Questions and answers on a minibinder for a CdiI immunity protein

The surface that this minibinder covers is strongly acidic. Glutamates and aspartates line its helices, with tryptophans and tyrosines set among them and a few loops at the edge. It belongs to the CdiI immunity protein domain-containing protein from Oceanospirillales. Every structure and every binding effect described here comes from a prediction model, and none has been measured in a laboratory.

Target sequence: MEWFERLADKYNLFACEQDMGITNANGDRLDEYIDIFLNHQAEDKWEWEELADLVFESANEIMLDGELSIEQTERIKLIVLEHKDKYPNQFKYWINFSNETDYPIKKLVKLGIVK
Starting design, 94 residues: MSILEKIEAAKKITDPEEKEKAYLALLAIQAEVLDELGEKAKAAFPDLSEDERREAYRQGGDEEEIKKVRKEVDEIHSKLREVRKQIKELRRQQ

Backbone model:
């Protein structure tokens, strides 16, 4: 079973290899997705990248139509802070290809990178 | 018809139930469309390992074919963000 099929089966997501995290984004599940990221025991490093994308795109969906809660904001900043030195490529998409109009999450990711 | 053309066609639907159904169908096929584009990028760089391809693809490397695929994928994601927002709006309207 491929890594993306394992994630899809375990966490009730659509199985897809390309951009799985962005494809499965859902603002209504953001708190669940944050919990998944924090508790998942990854077997492949690509699982961390896709689970981070799942969190960031879902948070972005909320931010395009409203605001994150204080708790959601702080938990996402901690994810970025904890992972920025170990897995710097996780954040390059969200920093390099985004703009703040379509990707308000970019501002939060940038703040988490700066101590 | 491309997924982008299908999105434009769905925007023209006036009946809210049929519009939502068309939008949900588009979300259902997005993974297949994106995987086909990913296979095109793989074919352009047969000497790279899977890890190397994902790294180049995610970083947006200097390769013209990767840039083209990344740009097309990003446009699809941008349009589908709007589709998801419109589904929520349609559901609020009943």
């Amino acid at each position: 079973m491929e890594w993306f099929e394992r994630l899809a089966d375990k966490y009730n997501l659509f199985a897809c290899e390309q951009d799985m995290g962005i494809t499965n984004a859902n603002g209504d599940r953001l708190d669940e997705y944050i919990d998944i990221f924090l508790n998942h025991q990854a077997e492949d490093k690509w699982e961390w990248e896709e689970l981070a994308d799942l969190v960031f795109e879902s948070a972005n969906e909320i931010m395009l139509d409203g605001e994150l809660s204080i708790e959601q904001t702080e938990r996402i900043k901690l994810i970025v802070l904890e992972h920025k030195d170990k897995y710097p490529n996780q954040f390059k998409y969200w920093i390099n290809f985004s703009n703040e109009t379509d990707y308000p999450i970019k501002k939060l990711v940038k703040l988490g990178i700066v101590k | 018809m491309s997924i982008l053309e299908k999105i434009e066609a769905a925007k023209k639907i006036t009946d809210p139930e049929e519009k939502e159904k068309a939008y949900l169908a588009l979300l259902a096929i997005q993974a297949e469309v994106l995987d086909e584009l990913g296979e095109k990028a793989k074919a352009a760089f047969p000497d790279l390992s899977e890890d190397e391809r994902r790294e180049a693809y995610r970083q947006g490397g200097d390769e013209e074919e990767i840039k083209k695929v990344r740009k097309e994928v990003d446009e699809i994601h941008s349009k589908l963000r709007e589709v998801r927002k419109q589904i929520k709006e349609l559901r609020r309207q009943q």

In the starting model, three binder helices meet the target. Helix 2 lies near the target's Cys16, Gln18 and Thr23. Helix 3 faces Trp46, Glu49, Glu50, Asp53 and Asn89. Helix 4 sends arginines and a lysine toward Asp19, Glu57 and Glu61. Each design below changes the best design so far, which at first is this one.

1. Problem: On helix 3, the binder's Gln59 hydrogen-bonds to the target's Asn89 and packs against Lys92. I would be grateful to learn whether the Q59N variant is expected to keep, gain or lose binding to the target. Solution: Likely to keep it, at about the same level, so the best design so far stays as it was. Asn59 makes only slight contact with the target's Lys92 and Tyr93. Asparagine has the same amide group on a shorter side chain, and the lost reach seems to cost little here.

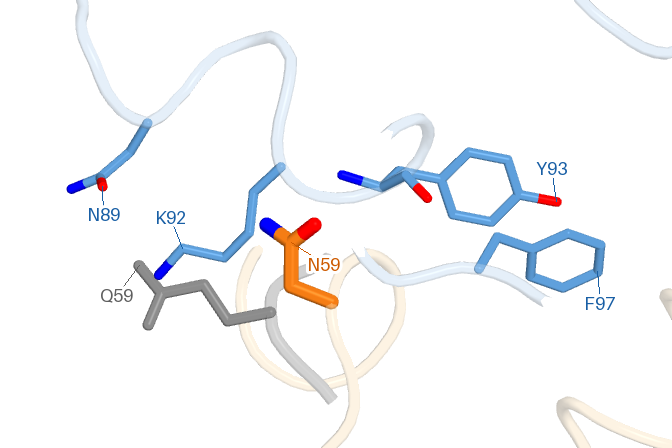
Close-up of Q59N, with the old side chain in gray, the new one in orange and the target's Asn89, Lys92, Tyr93 and Phe97 in blue. Only one of the repeated predictions is pictured each time, with dashes for its possible hydrogen bonds; the text counts only contacts that most of the models share.

2. Problem: Binder Asp51 hydrogen-bonds to and packs on the target's Trp46, Arg54 packs on Trp46 and pairs with Glu50, and Val73 on helix 4 lightly touches Asp19. Describe the predicted binding consequence of the D51E + R54L + V73L variant. Solution: Decline, and a large one; the design is not kept. The model finds no reliable placement, so new contacts cannot be read. Leucine cannot pair with Glu50, which may contribute, but the three swaps are not separated.

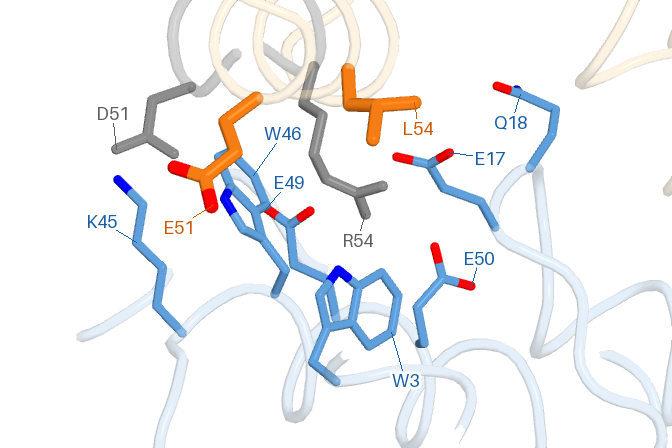
Close-up of R54L and D51E, the variant laid onto the earlier design's pose, near the target's Trp3, Glu17, Gln18, Lys45, Trp46, Glu49 and Glu50.

3. Problem: Binder Tyr57, on helix 3, has only slight contact with the target's Gln18 and Asp19. May I ask you to tell me whether the Y57D variant is predicted to bind the target less or more avidly than the best design so far? Solution: Far more avidly, and Y57D is carried forward. Yet Asp57 sits near Asp19, a like charge. Elsewhere, binder Glu50 now packs on Trp46 and Arg70 hydrogen-bonds to Tyr93, while Arg84 loses its salt bridge with Glu57. These contacts do not explain so large a gain.

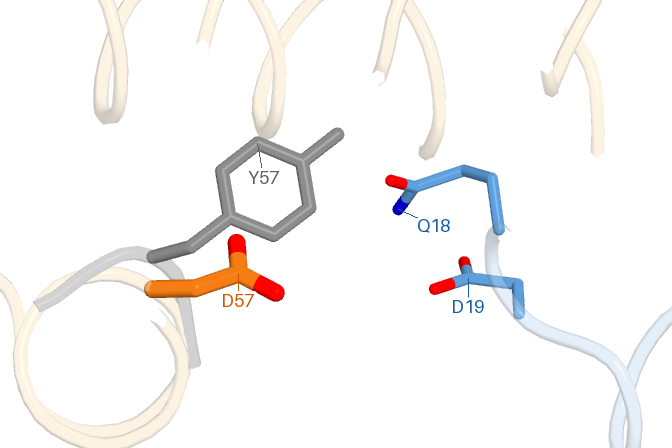
Close-up of Y57D, with the target's Gln18 and Asp19.

4. Problem: Lys85, on helix 4, holds no steady contact with the target. Hey, K85R: good idea or bad idea for predicted binding? Solution: Neither, really. Modelled binding holds about steady, and the swap is not carried forward. Arg85 finds no steady target contact either, and the positive charge is unchanged, which fits the flat result.

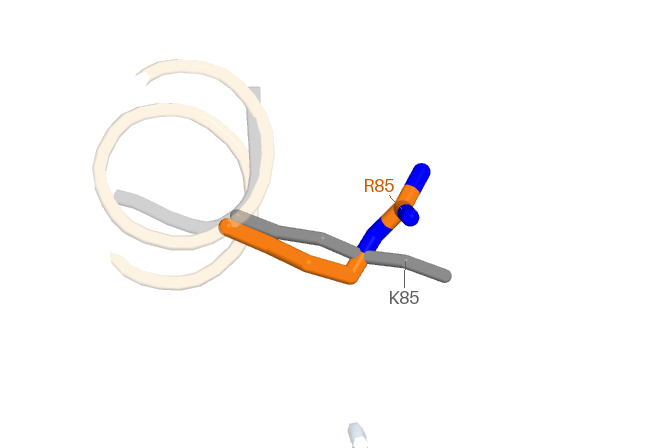
Close-up of K85R, where no target residue is close enough to be drawn.

5. Problem: On helix 4, binder Ser78 grazes the target's Asp102, Lys85 touches nothing steadily, and Lys88 forms a salt bridge with Glu61. I would be grateful to learn whether the S78D + K85R + K88V variant is expected to keep, gain or lose binding. Solution: Likely to gain binding, by a plain margin, and all three swaps are carried forward. Asp78 now packs on Ser98, Arg85 on Leu64 and Tyr103, and Val88 on Asp65. Gln59 also gains a hydrogen bond to Glu49, and its backbone one to Asn89. The new packing may outweigh the lost salt bridge, but the swaps share the credit.

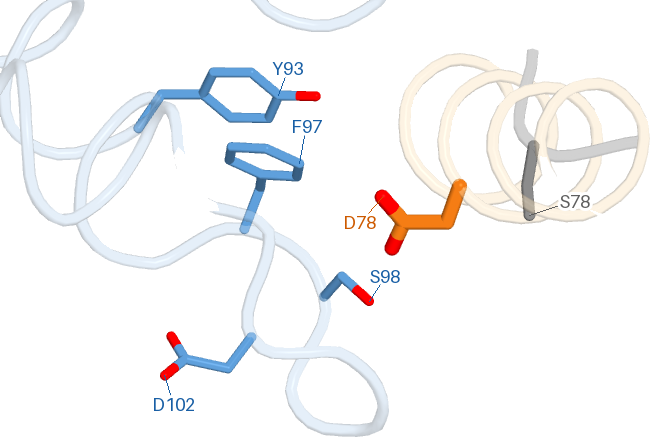
Close-up of S78D, with the target's Tyr93, Phe97, Ser98 and Asp102.

6. Problem: Binder Ala31, on helix 2, packs on the target's Phe14 and Cys16; on helix 4, Asp78 packs on Ser98 and Val88 on Asp65. Describe the predicted binding consequence of the A31H + D78N + V88I variant. Solution: Decline, of plain size; the best design so far stands. His31 keeps Cys16 but loses Phe14, Asn78 has only faint contact with Phe97 and Tyr103, and Ile88 still packs on Asp65. Gln59 also loses its hydrogen bonds to Glu49 and Asn89. The bulkier histidine may fit less well, though no single swap can be blamed.

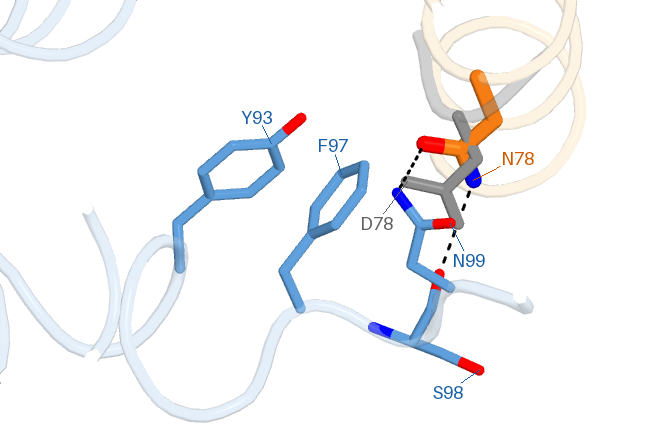
Close-up of D78N, with the target's Tyr93, Phe97, Ser98 and Asn99.

7. Problem: Binder Arg85 now packs on the target's Leu64 and Tyr103. May I ask you to tell me whether the R85K variant is predicted to bind less or more avidly than the best design so far? Solution: Less avidly, by a plain margin, so arginine stays. Lys85 still packs on Leu64 but no longer on Tyr103, and Gln59 loses its hydrogen bonds to Glu49 and Asn89. The charge is the same, so arginine's larger, flatter end group is probably what suits the tyrosine.

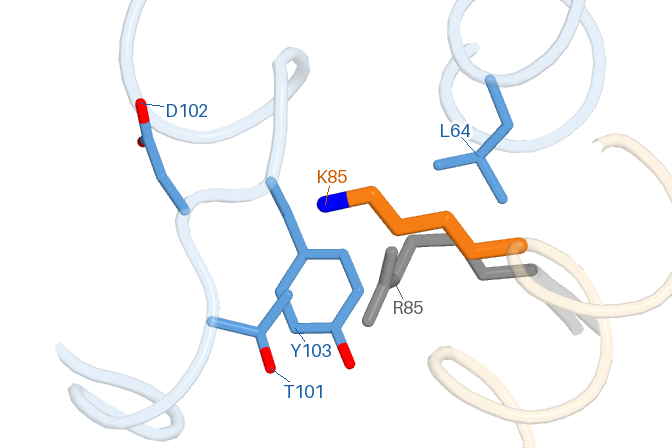
Close-up of R85K, with the target's Leu64, Thr101, Asp102 and Tyr103.

8. Problem: Binder Arg81, on helix 4, packs on the target's Glu57, Trp94, Phe97 and Tyr103, forms a salt bridge with Glu57 and hydrogen-bonds to Tyr93. Hey, R81K: good idea or bad idea for predicted binding? Solution: Bad idea; modelled binding drops sharply, and the swap is dropped. Lys81 keeps the salt bridge and the packing on Tyr103 but loses Trp94, Phe97 and the bond to Tyr93. Charge alone seems not to be enough among these aromatic rings.

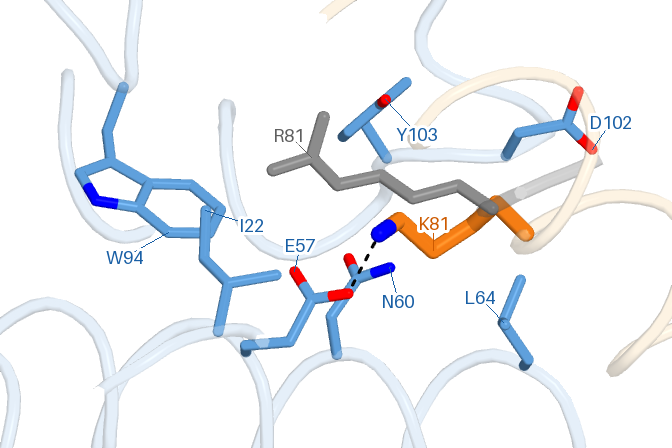
Close-up of R81K, with the target's Ile22, Glu57, Asn60, Leu64, Trp94, Asp102 and Tyr103.

9. Problem: On helix 3, binder Glu50 hydrogen-bonds to the target's Trp3 and packs on Trp46, though close to the like-charged Glu17. Arg53 has no steady contact. Gln59 hydrogen-bonds to Glu49, and its backbone to Asn89. I would be grateful to learn whether the E50P + R53Q + Q59N variant is expected to keep, gain or lose binding. Solution: Likely to lose binding, heavily; nothing is carried forward. Pro50 and Gln53 hold no steady target contact, and Asn59 only packs on Asn89. Proline lacks the polar group that could bond to Trp3, but the blame cannot be divided.

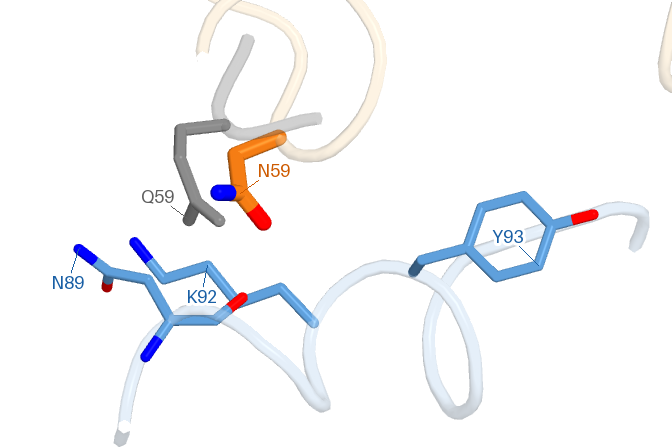
Close-up of Q59N, the old binder laid onto the new pose, with the target's Asn89, Lys92 and Tyr93.

10. Problem: Binder Ala31 packs on the target's Phe14 and Cys16, Glu50 contacts Trp3 and Trp46, and Arg85 packs on Leu64 and Tyr103. Describe the predicted binding consequence of the A31D + E50D + R85Y variant. Solution: Decline, again a large one, and the best design so far is unchanged. No trustworthy arrangement emerges from the model. Losing arginine's positive charge beside an acidic surface may hurt, but the swaps came together.

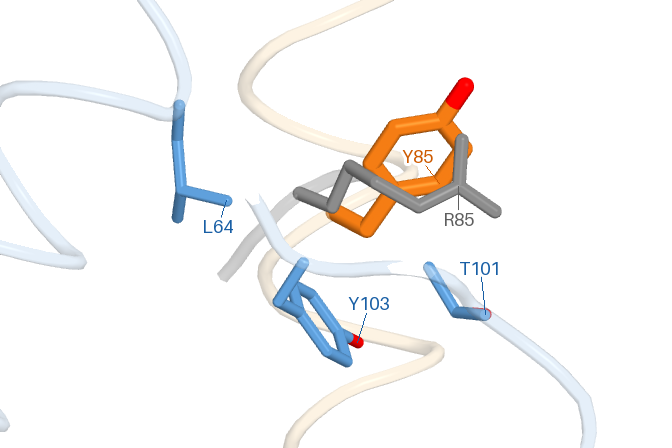
Close-up of R85Y, the variant laid onto the earlier design's pose, with the target's Leu64, Thr101 and Tyr103.

11. Problem: Binder Glu39, on helix 2, sits near the target's Glu17, a like charge. May I ask you to tell me whether the E39P variant is predicted to bind less or more avidly than the best design so far? Solution: Far less avidly, so glutamate stays. The binder's position on the target is no longer predicted with any certainty. Relieving the like charge does not help; proline often disturbs a helix, which is the likelier reason.

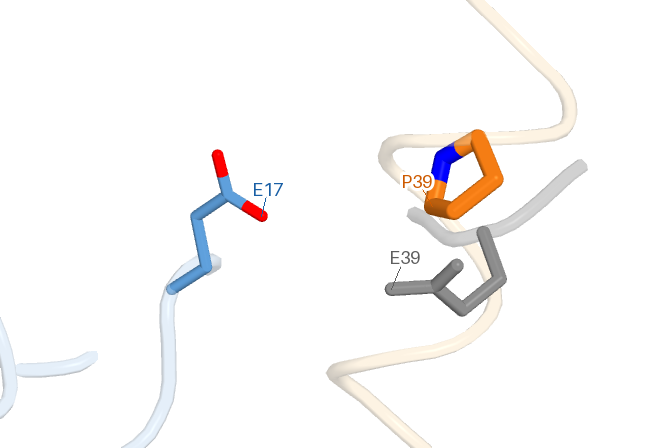
Close-up of E39P, with the target's Glu17.

12. Problem: Binder Gln59 hydrogen-bonds to the target's Glu49, Arg70 forms a salt bridge with Asp19, and Arg81 pairs with Glu57 among aromatic residues. Hey, Q59M + R70A + R81E: good idea or bad idea for predicted binding? Solution: Bad idea; modelled affinity falls steeply, and the design is set aside. The interface cannot be placed dependably. Glu81 would put a negative charge toward Glu57, a likely contributor, though the other two swaps also remove polar partners.

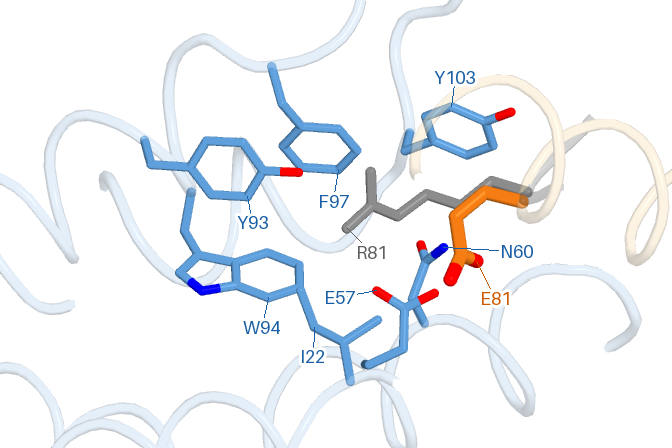
Close-up of R81E, the variant laid onto the earlier design's pose, with the target's Ile22, Glu57, Asn60, Tyr93, Trp94, Phe97 and Tyr103.

13. Problem: Binder Asp35, on helix 2, packs on the target's Cys16 and hydrogen-bonds to the backbone of Glu17 and Gln18. Glu50 contacts Trp3 and Trp46, and Glu82 on helix 4 grazes Thr101 and Tyr103. I would be grateful to learn whether the D35V + E50D + E82D variant is expected to keep, gain or lose binding. Solution: Likely to keep it, at about the same level, so the best design so far remains. Val35 packs on Phe14 and Cys16, Asp50 loses both tryptophans, and the backbone of Asp82 hydrogen-bonds to Tyr103. Arg53 gains a salt bridge with Glu17. Gains and losses may roughly cancel.

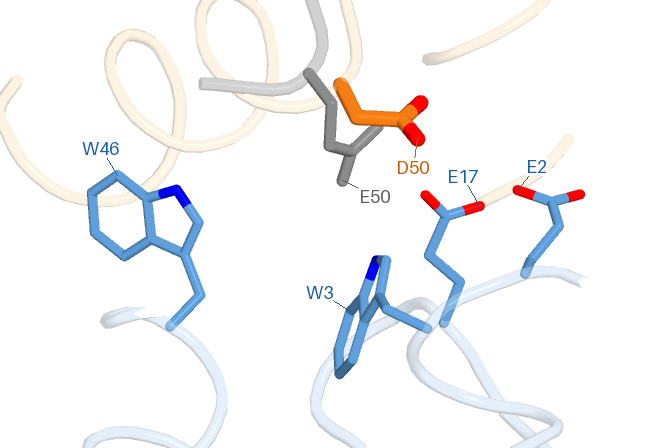
Close-up of E50D, with the target's Glu2, Trp3, Glu17 and Trp46.

14. Problem: Binder Arg85 packs on the target's Leu64 and Tyr103. Describe the predicted binding consequence of the R85N variant. Solution: Decline, and a large one; arginine is retained. The model no longer commits to a binding arrangement. Asparagine is shorter and uncharged, so it probably cannot replace arginine's reach or its appeal to an acidic surface.

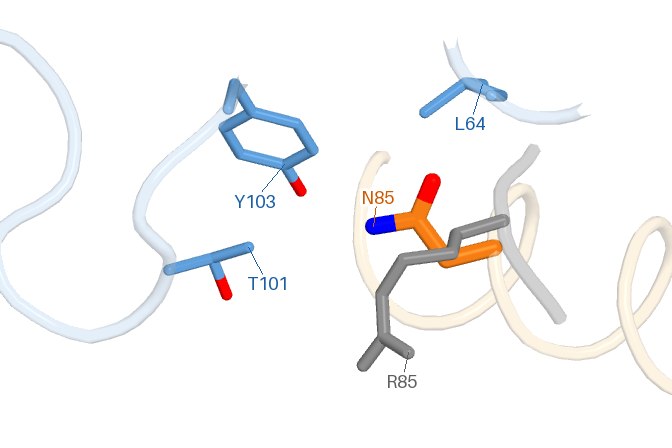
Close-up of R85N, the variant laid onto the earlier design's pose, with the target's Leu64, Thr101 and Tyr103.

15. Problem: Binder Lys42, on helix 2, forms a salt bridge with the target's Glu17. Glu50 contacts Trp3 and Trp46, while Arg54 packs on Trp46 and pairs with Glu49 and Glu50. May I ask you to tell me whether the K42Y + E50W + R54W variant is predicted to bind less or more avidly than the best design so far? Solution: Far less avidly, and none of it is kept. The predicted pose is too uncertain to interpret. Two positive charges that paired with glutamates are gone, a plausible cause, though the swaps are not isolated.

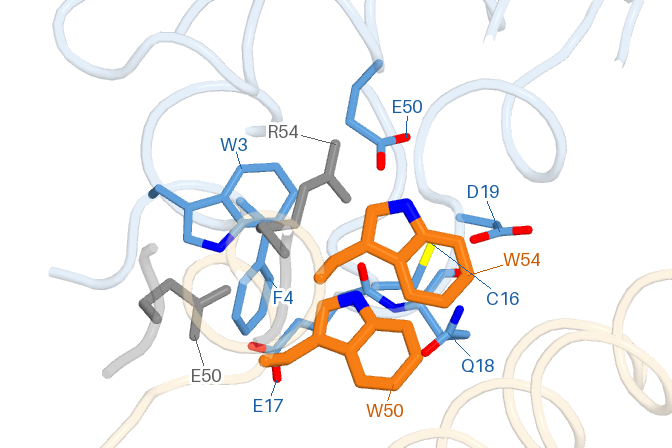
Close-up of R54W and E50W, the variant laid onto the earlier design's pose, with the target's Trp3, Phe4, Cys16, Glu17, Gln18, Asp19 and Glu50.

16. Problem: Binder Arg54 forms salt bridges with the target's Glu49 and Glu50, packs on Trp46 and hydrogen-bonds to its backbone. Hey, R54P: good idea or bad idea for predicted binding? Solution: Bad idea; modelled binding drops sharply, so Arg54 stays. Again the complex has no dependable predicted form. Proline has no charge to offer the two glutamates, which probably matters here.

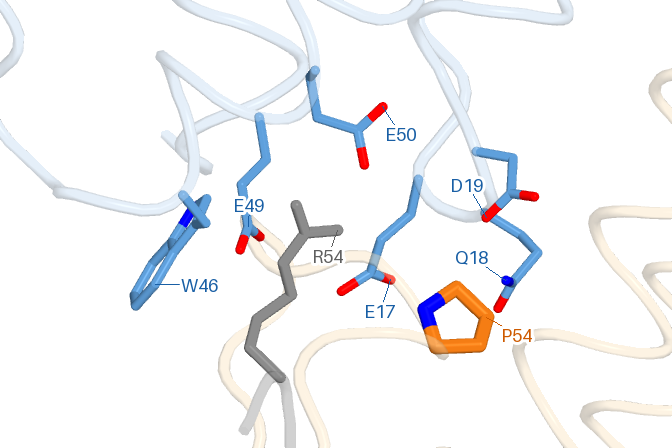
Close-up of R54P, the variant laid onto the earlier design's pose, with the target's Glu17, Gln18, Asp19, Trp46, Glu49 and Glu50.

17. Problem: Binder Asp35 hydrogen-bonds to the backbone of the target's Glu17 and Gln18, Arg85 packs on Leu64 and Tyr103, and Arg92, on helix 4, forms a salt bridge with Asp65. I would be grateful to learn whether the D35F + R85W + R92Y variant is expected to keep, gain or lose binding. Solution: Likely to lose binding, by a wide margin; the best design so far holds. Phe35 only skims Glu17 and Gln18, Trp85 packs on Leu64 and Asp65, and Tyr92 has no steady contact. Trading two positive charges for neutral rings may be unwelcome here, but the swaps act together.

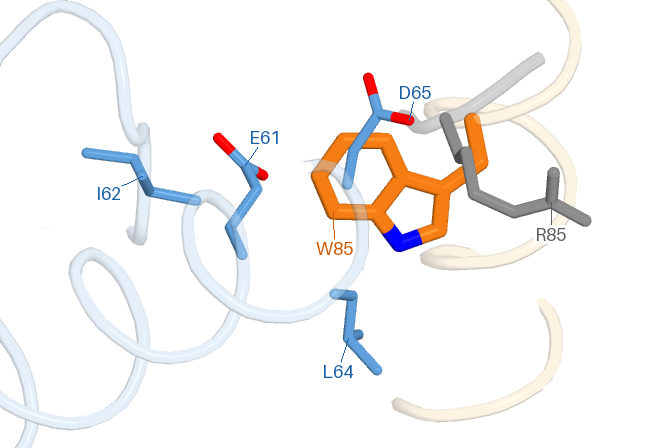
Close-up of R85W, the old binder laid onto the new pose, with the target's Glu61, Ile62, Leu64 and Asp65.

18. Problem: Binder Gln59 hydrogen-bonds to the target's Glu49, and its backbone to Asn89. Describe the predicted binding consequence of the Q59G variant. Solution: Decline, of plain size, so glutamine stays. Gly59 has no steady target contact, and neighbouring Arg58 no longer packs on Glu49. Glycine has no side chain with which to hold Glu49, the likely reason.

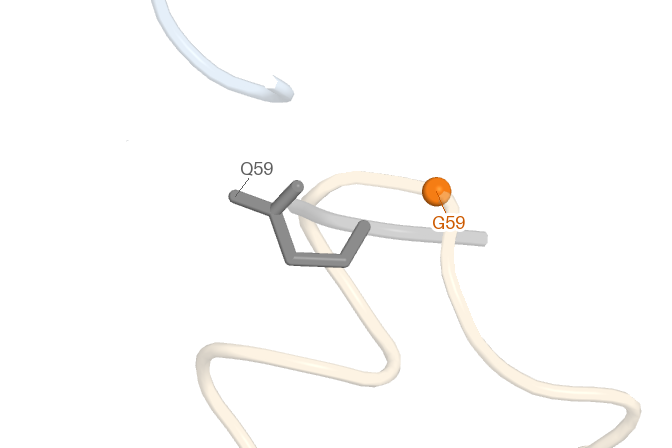
Close-up of Q59G, the old binder laid onto the new pose, where no target residue is close enough to be drawn.

19. Problem: Binder Glu50 contacts the target's Trp3 and Trp46, Arg58 forms salt bridges with Glu50 and Asp53, and Arg81 pairs with Glu57 among aromatic residues. May I ask you to tell me whether the E50I + R58K + R81W variant is predicted to bind less or more avidly than the best design so far? Solution: Far less avidly, and the design is not adopted. The pose shifts: Ile50 and Lys58 hold no steady contact, Trp81 packs on Asn60 and Leu64, and helix 2 loses Phe14 and Cys16. Tryptophan cannot form arginine's salt bridge, a likely factor among three.

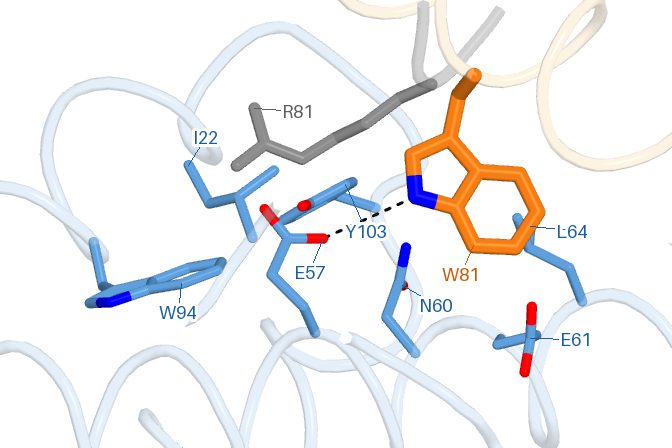
Close-up of R81W, with the target's Ile22, Glu57, Asn60, Glu61, Leu64, Trp94 and Tyr103.

The best design overall carries Y57D, S78D, K85R and K88V, and is predicted to bind far better than the start.

Final design: MSILEKIEAAKKITDPEEKEKAYLALLAIQAEVLDELGEKAKAAFPDLSEDERREADRQGGDEEEIKKVRKEVDEIHDKLREVRRQIVELRRQQ

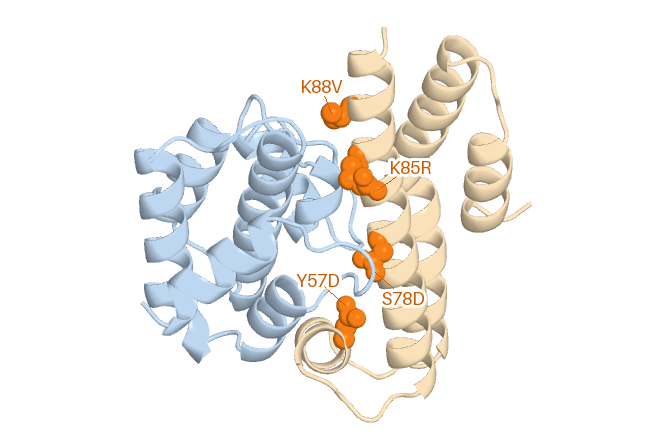
The whole final complex, with the target in pale blue, the binder in pale orange and the side chains that differ from the start as orange spheres.

What does this target want from a binder? The predictions favor arginines facing its acidic helices. Position 81 carries the clearest demand: even lysine costs a great deal, so both the charge and the broad contact with aromatic residues seem to count. Position 85 also favors arginine once the other helix 4 swaps are present, although the same swap did nothing earlier. Arg54 should stay, and proline there is to be avoided. Arg58, Arg70 and Arg92 make fitting salt bridges, but were changed only alongside other residues.

Position 59 favors a polar side chain with some length. Glycine is worse, while asparagine was harmless in the starting design and remains untested alone in the final one. Aspartate at 57 is strongly favored over tyrosine, for reasons the contacts do not show. At 50, an acidic residue looks safest, since aspartate was tolerated in one combination, though another containing it failed. Position 35 may accept valine. Small Ala31 is a reasonable choice, but its replacements were never tested alone. Proline at 39 is best avoided, as is negative charge facing Glu57.